# Shaping a minibinder for a DUF4242 protein

A lone phenylalanine is the only aromatic residue at this site on the target, a DUF4242 domain-containing protein from Pseudomonadota. It lies in a loop, on a surface that mixes nonpolar and charged side chains.

Target sequence: MIDVFLERRFASPQAPDRVSEATLAARACLDRHRIAWQGSLLARDGRRLVCHFRAPDAEGARMGLRQAGTDVARLWAGTVHEAPTPDAAADAGNVLVERAFAEPVNLADVQAIEDAGSACLQNHRVRFLRTFFSLDRCRMLCLYRAPDAESVRVAQRQAGMPLEAAWAFRWVLPPASTPTP

The starting design is a helical minibinder of 67 residues: QRSREARRYIRRVFGGYDRRAFREFFSPFVFRVLESIYRRYGRPTFLRALKLFLRQFRRYLRRRARQ

Here is the predicted structure of the unmutated complex.
């Protein structure tokens, strides 16, 4: 089983309930393809969404999500990297940063840049939590705990770190009462 | 010294670019950050970080020119 991420954009704001309903309505299709929905990060403006799945492989996940009626143009397999602090796993975060690189990067090099700028992050009360990193090494989604998205944009600019976008989000999680027979 | 070598590389890579555009895109602390990378992680990591920063800056310049 591997981690698979789906990035979506919407012209009209999406509500958390609609995201949850659409995923649950697709459950039979996802189950046939062994796709397990882990949760989704919905932008506070409702126009951006990142969905996290676990699946046997990326192509199977793409096929299953497409059959369920989902736009899979921006779907990729990746890895999850937690900040080294013990508290990071307990914090779900509230701001997401999108990063895109023209050529593959080494995670260690990006981590060195983040580490070198850590004082700037601390000054703005921005705490790094985890990274979703694509297998092709050209895409990152980094999660933070911060007062707001603007604090992250300012801190990242002061640290000299490249970013594509930063947005505040809320989690949309699978219902606790979902049957797993 | 690593600080002096790092500053020489930074100037070589960025010295031919528009200073106003550089200051618009990069933090005033960017040299300190890059020097810290050289000090902590060595020359190969520093050069890769420079290359990454240069690519992102060139992307910014292309967008800036279209405005």

All structures and binding effects here are computed estimates, which experiments would have to confirm. Each mutant is made from the running best, initially the starting design, and compared with it.

## V33A and F53M

What happens when binder Val33 in helix 3 becomes alanine and Phe53 in helix 4 becomes methionine?

Predicted binding is reduced. Neither design can be placed reliably on the target, so contacts offer no explanation. The starting design stays.

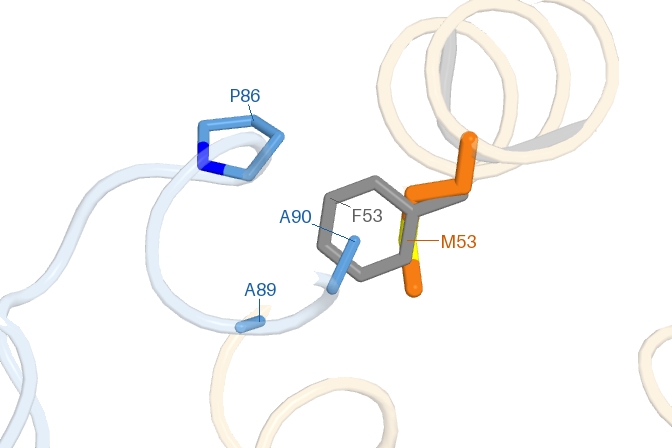
F53M near target Pro86, Ala89 and Ala90, with the old binder laid onto the new pose; the old side chain is gray, the new one orange and the target's residues blue. These views use one predicted model apiece and draw its polar contacts as dashes; the description keeps to bonds found in a majority of the models.

## Y41N and R63N

How does asparagine fare in place of both binder Tyr41 in helix 3 and Arg63 in helix 4?

The mutant is a poorer predicted binder and is dropped. Again there is no dependable binding geometry to interpret.

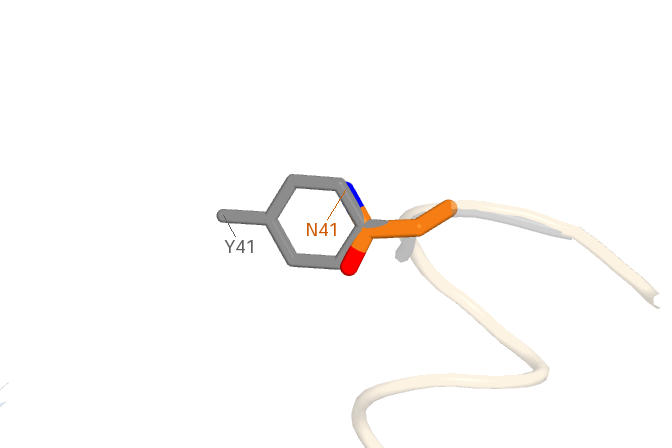
Y41N, with the old binder laid onto the new pose and no target residue near enough to draw.

## I37V and A49V

What if binder Ile37 in helix 3 and Ala49 in helix 4 both become valine?

Predicted affinity increases greatly, making this the running best. The binder now takes a defined position: Val49 rests against target Asp109 and Ile113, while Val37 grazes target Ala112, Ile113 and Ala116. Redistributing bulk may help it seat against this target helix, though neither change can be credited alone.

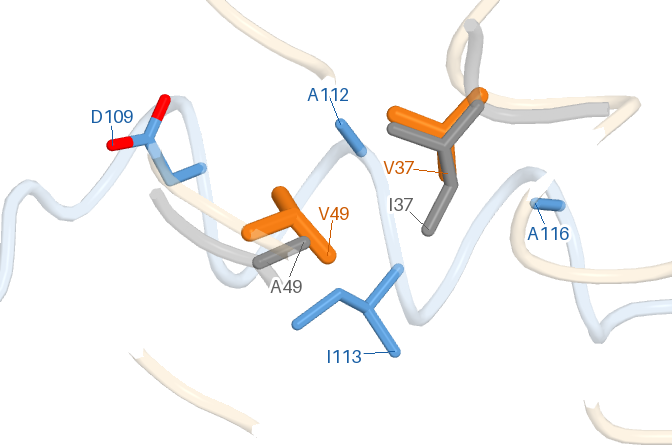
I37V and A49V beside target Asp109, Ala112, Ile113 and Ala116.

## R48Q

What does glutamine do in place of binder Arg48 in helix 4?

It is predicted to destabilize the complex severely and is not kept. Arg48 lies against target Asp109 and forms a salt bridge with it, whereas the mutant has no reliable placement. The shorter, neutral glutamine probably removes an anchor.

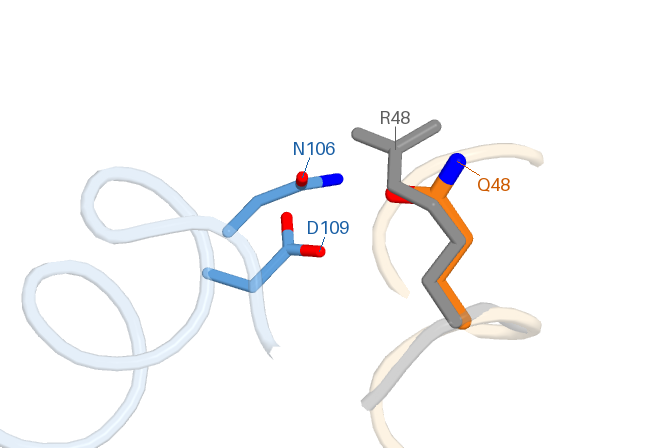
R48Q laid onto the earlier design's pose, near target Asn106 and Asp109.

## E24Q and E35L

What follows when binder Glu24 in helix 2 becomes glutamine and Glu35 in helix 3 becomes leucine?

Predicted binding is improved, and both changes carry forward. Position 24 keeps its backbone hydrogen bond to target Arg157, position 35 makes no lasting contact either way, and binder Arg59 loses a hydrogen bond to the target's Ala100 backbone. These contacts do not explain the gain, although shedding negative charge may suit a site rich in acidic residues.

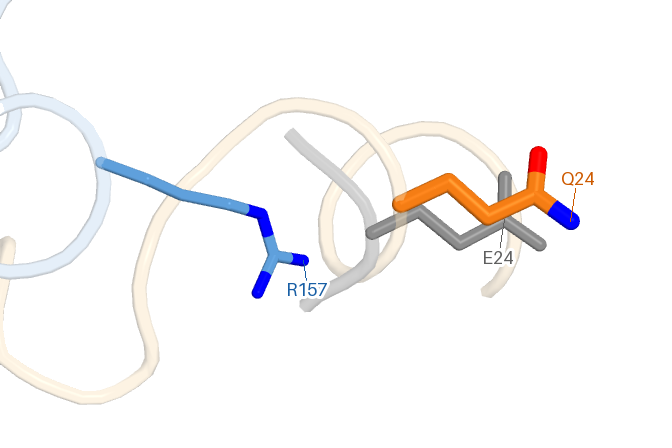
E24Q beside target Arg157.

## R48S and L54Y

How does binder helix 4 respond to serine at Arg48 and tyrosine at Leu54?

Predicted affinity decreases, so the running best stands. Ser48 hydrogen-bonds to target Asp109, and binder Val49 gains packing there, but these apparently fall short of replacing the salt bridge. Position 54 has no consistent target contact before or after.

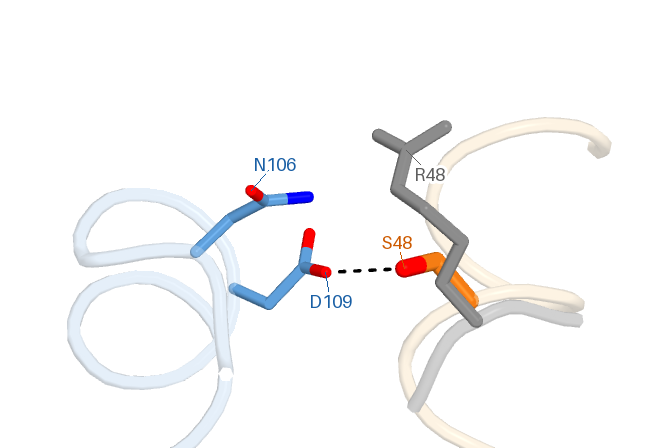
R48S near target Asn106 and Asp109.

## F29W and L52V

What comes of enlarging binder Phe29 in helix 3 to tryptophan while shortening Leu52 in helix 4 to valine?

The result is a poorer predicted binder and is set aside. Position 29 still meets target Gln158, position 52 still meets target Phe101 and Val105, and binder Tyr41 adds packing against target Asp115. The contacts leave the decline unexplained, though valine may fill its nonpolar niche less fully.

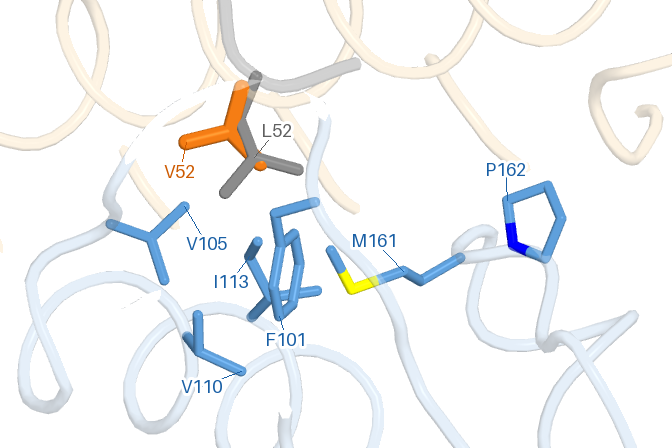
L52V among target Phe101, Val105, Ile113 and Pro162.

## L52W and R55Y

What if binder helix 4 carries tryptophan at Leu52 and tyrosine at Arg55?

Predicted binding is sharply reduced, and neither change is kept. Leu52 normally nestles against target Phe101 and Val105, and Arg55 against target Glu103, but the mutant finds no clear position. Tryptophan may overcrowd the niche, and tyrosine gives up a positive charge beside an acid.

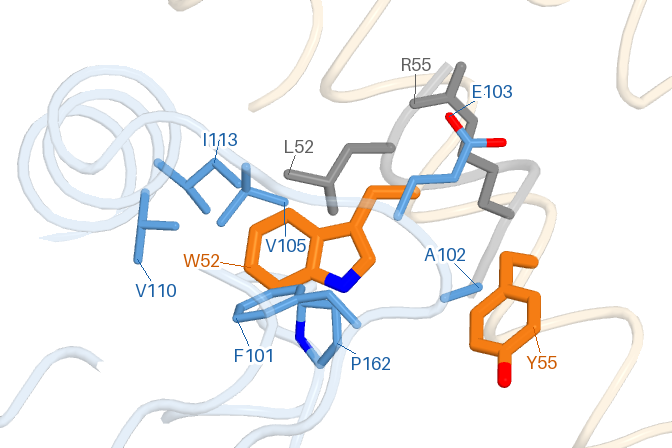
L52W and R55Y near target Phe101, Glu103, Val105 and Ile113.

## Y41W and V49W

How do tryptophans fare at binder Tyr41 and Val49?

They are predicted to destabilize the complex greatly and are discarded. Tyr41 packs against target Ala112 and hydrogen-bonds to Asp115, while Val49 meets target Ile113. With the tryptophans, the binder's placement becomes uncertain, perhaps through excess bulk, loss of the tyrosine hydroxyl, or both.

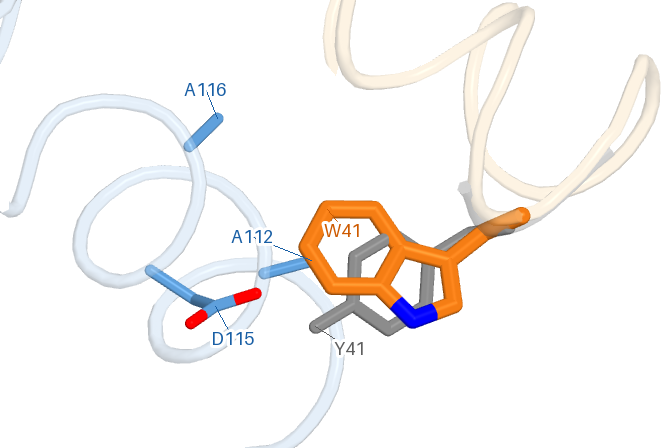
Y41W laid onto the earlier design's pose, near target Ala112, Asp115 and Ala116.

## Y41E and R55A

What happens with glutamate at binder Tyr41 and alanine at Arg55?

Predicted affinity decreases steeply, leaving the running best in place. Glu41 still touches target Ala112 but loses the hydrogen bond to Asp115, and Ala55 merely brushes target Ala102 where arginine lay against Glu103. Binder Arg40 loses its bonds to target Asp115, as does binder Ser27 to target Arg157, although binder Leu52 and Phe53 gain contact with target Met161. Repulsion between Glu41 and Asp115 plausibly contributes.

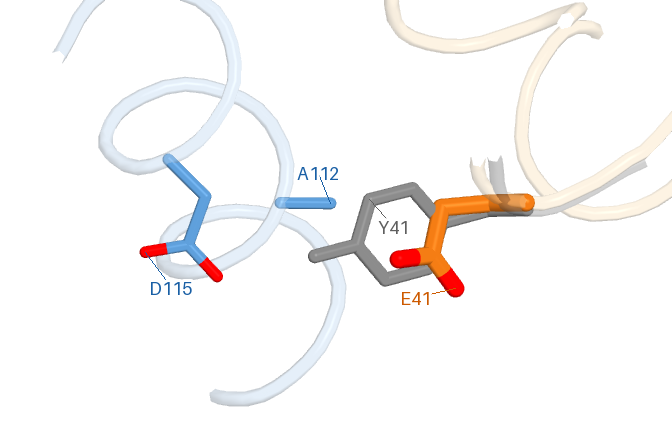
Y41E beside target Ala112 and Asp115.

## S27T and Q56W

What if binder loop residue Ser27 becomes threonine and Gln56 in helix 4 becomes tryptophan?

Predicted binding is essentially unchanged, and the running best stays. Trp56 trades hydrogen bonds to the target backbone at Ala100 and Ala102 for broader packing across Phe101, Ile113, Met161 and Pro162. Thr27 loses serine's hydrogen bond to target Arg157 and only skims Gln158.

The binder also shifts, bringing its Phe29 against target Gly117, Cys120 and Ala159 but breaking other contacts, including its Arg63 salt bridge to target Glu164. Gains and losses seem to cancel.

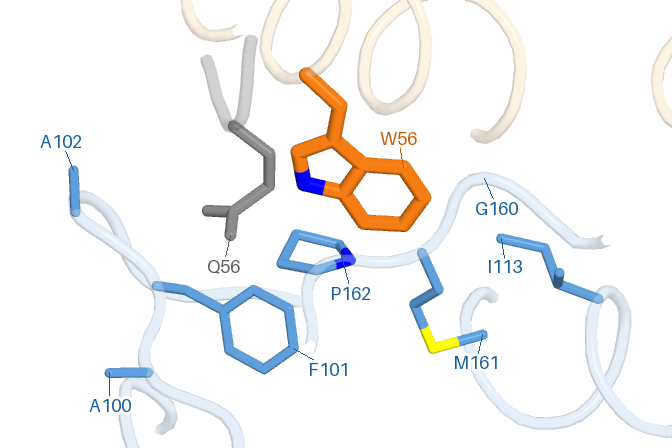
Q56W among target Phe101, Ile113, Met161 and Pro162.

## T45S and F53Q

How does binder helix 4 take serine at Thr45 and glutamine at Phe53?

This is a far poorer predicted binder and is dropped. Thr45 lightly touches target Asp109 and Ala112, and Phe53 presses against target Ile113, whereas the mutant cannot be positioned reliably. Replacing a nonpolar ring with an amide is the likelier cause, though the changes are not separated.

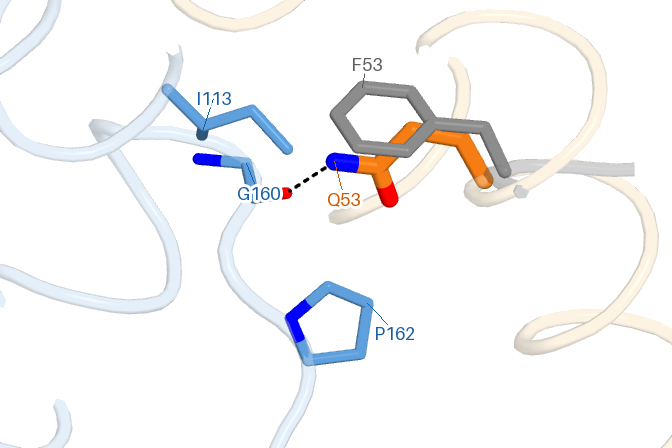
F53Q near target Ile113, Gly160 and Pro162.

## V37M and L52P

What do methionine at binder Val37 and proline at Leu52 bring?

Predicted binding is greatly reduced, and neither carries forward. Val37's light contact with the target helix and Leu52's packing against target Phe101 and Val105 give way to an uncertain arrangement. Proline lacks the backbone hydrogen used in helical bonding and may distort helix 4, while methionine may add crowding.

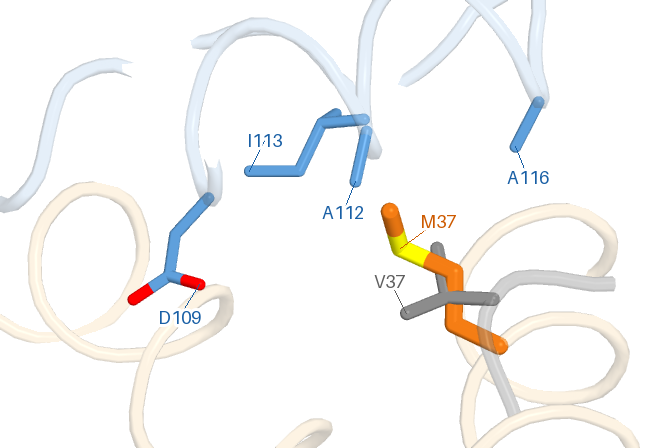
V37M laid onto the earlier design's pose, near target Asp109, Ala112, Ile113 and Ala116.

## F29M and L52I

What results from methionine at binder Phe29 and isoleucine at Leu52?

The pair is predicted to stabilize the complex and joins the running best. Met29 lightly touches target Cys120 and Gln158, where phenylalanine packed against Gln158, and Ile52 retains target Phe101 and Val105. Binder Val49 and Phe53 gain packing against target Asp109 and Gly160 respectively, while binder Ser27 loses its hydrogen bond to target Arg157. The surfaces may fit more closely, through either change or both.

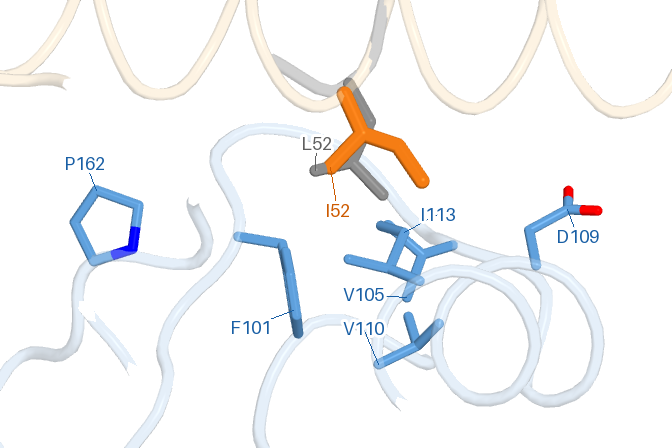
L52I among target Phe101, Val105, Ile113 and Pro162.

## S36G and R40D

What if Ser36 becomes glycine and Arg40 becomes aspartate in binder helix 3?

Predicted affinity decreases sharply, and the mutant is set aside. Arg40's salt bridge and hydrogen bond to target Asp115 disappear, and Gly36 scarcely reaches target Ala116, where serine packed. Aspartate probably repels Asp115, and glycine may loosen the helix.

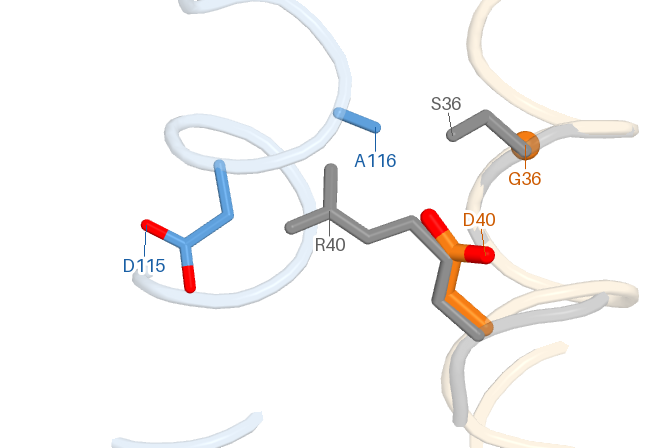
R40D and S36G beside target Asp115 and Ala116.

## Q56H

How does histidine compare with binder Gln56?

It makes a better predicted binder, which becomes the running best. A hydrogen bond to the target's Ala100 backbone gives way to packing against Pro162, and binder Ile52 gains contact with target Ile113. The compact, flat ring may fit especially well against the proline.

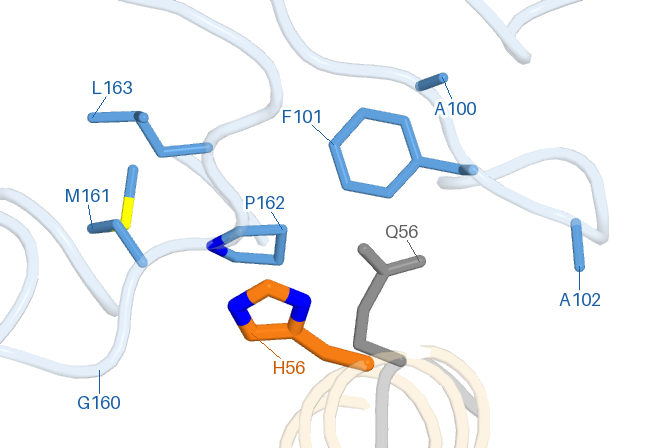
Q56H near target Ala100, Phe101 and Pro162.

## F25H and R48Q

What happens when histidine replaces binder Phe25 in helix 2 and glutamine replaces Arg48?

Predicted binding is heavily reduced, so both are discarded. The running best links its Phe25 backbone to target Arg157 and its Arg48 side chain to target Asp109, but the mutant has no trustworthy placement. R48Q alone does similar damage in an earlier design and may suffice here, leaving the effect of F25H unknown.

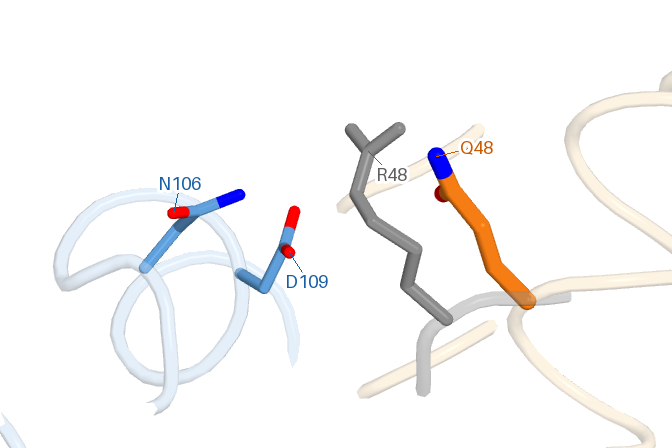
R48Q laid onto the earlier design's pose, beside target Asn106 and Asp109.

## H56V

What does valine do in place of binder His56?

Predicted affinity decreases, and histidine stays. Both side chains rest against target Pro162, so that contact alone does not explain the difference. Valine may cover the proline less well, and its branching near the backbone is less favorable in a helix.

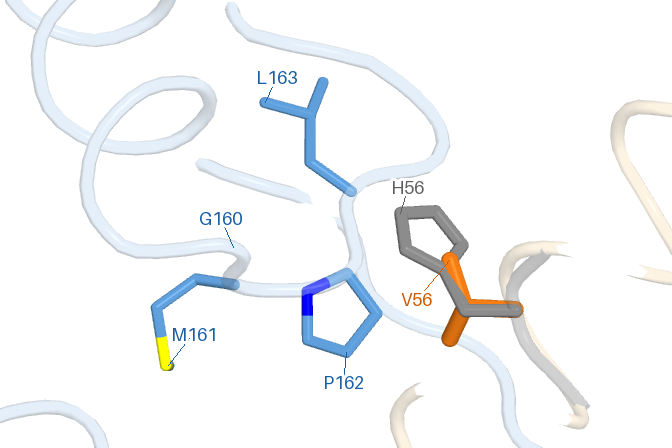
H56V beside target Gly160, Met161, Pro162 and Leu163.

## What this target wants from a binder

The overall best design carries E24Q, F29M, E35L, I37V, A49V, L52I and Q56H. It is a far better predicted binder than the start, with a confidently modelled interface.

Final sequence: QRSREARRYIRRVFGGYDRRAFRQFFSPMVFRVLLSVYRRYGRPTFLRVLKIFLRHFRRYLRRRARQ

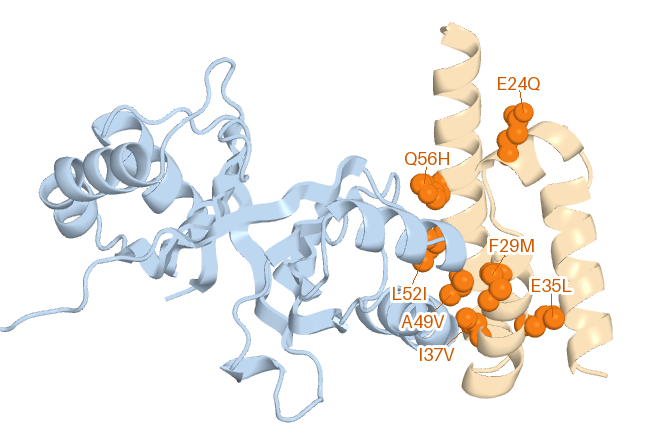
The final complex, with the target pale blue, the binder pale orange and side chains that differ from the start as orange spheres.

The predictions favor a nonpolar center with closely matched side-chain sizes. Binder Val49, Ile52 and Phe53 gather around target Ile113, with Ile52 also reaching target Phe101, Val105 and Pro162. Histidine is favored at binder position 56, against Pro162. Alongside, binder Val33 meets target Ala116 and Ala159, and the flexible binder Met29 meets target Cys120 and Gln158.

Around this center, they favor positive charges and hydrogen-bond donors facing the target's acids: binder Arg48 at target Asp109, Arg40 and Tyr41 at target Asp115, Arg55 at target Glu103, and Arg59 and Arg63 at target Glu164. Of these, only Arg48 is tested by a change on its own. Binder positions 24 and 25 hold target Arg157 through their backbone.

The predictions argue against neutralizing binder Arg48 or placing valine at position 56. From paired changes, and so less certainly, they also disfavor acids at binder positions 40 and 41, tryptophan at 41, 49 or 52, a polar amide at 53, and proline or glycine within the contacting helices.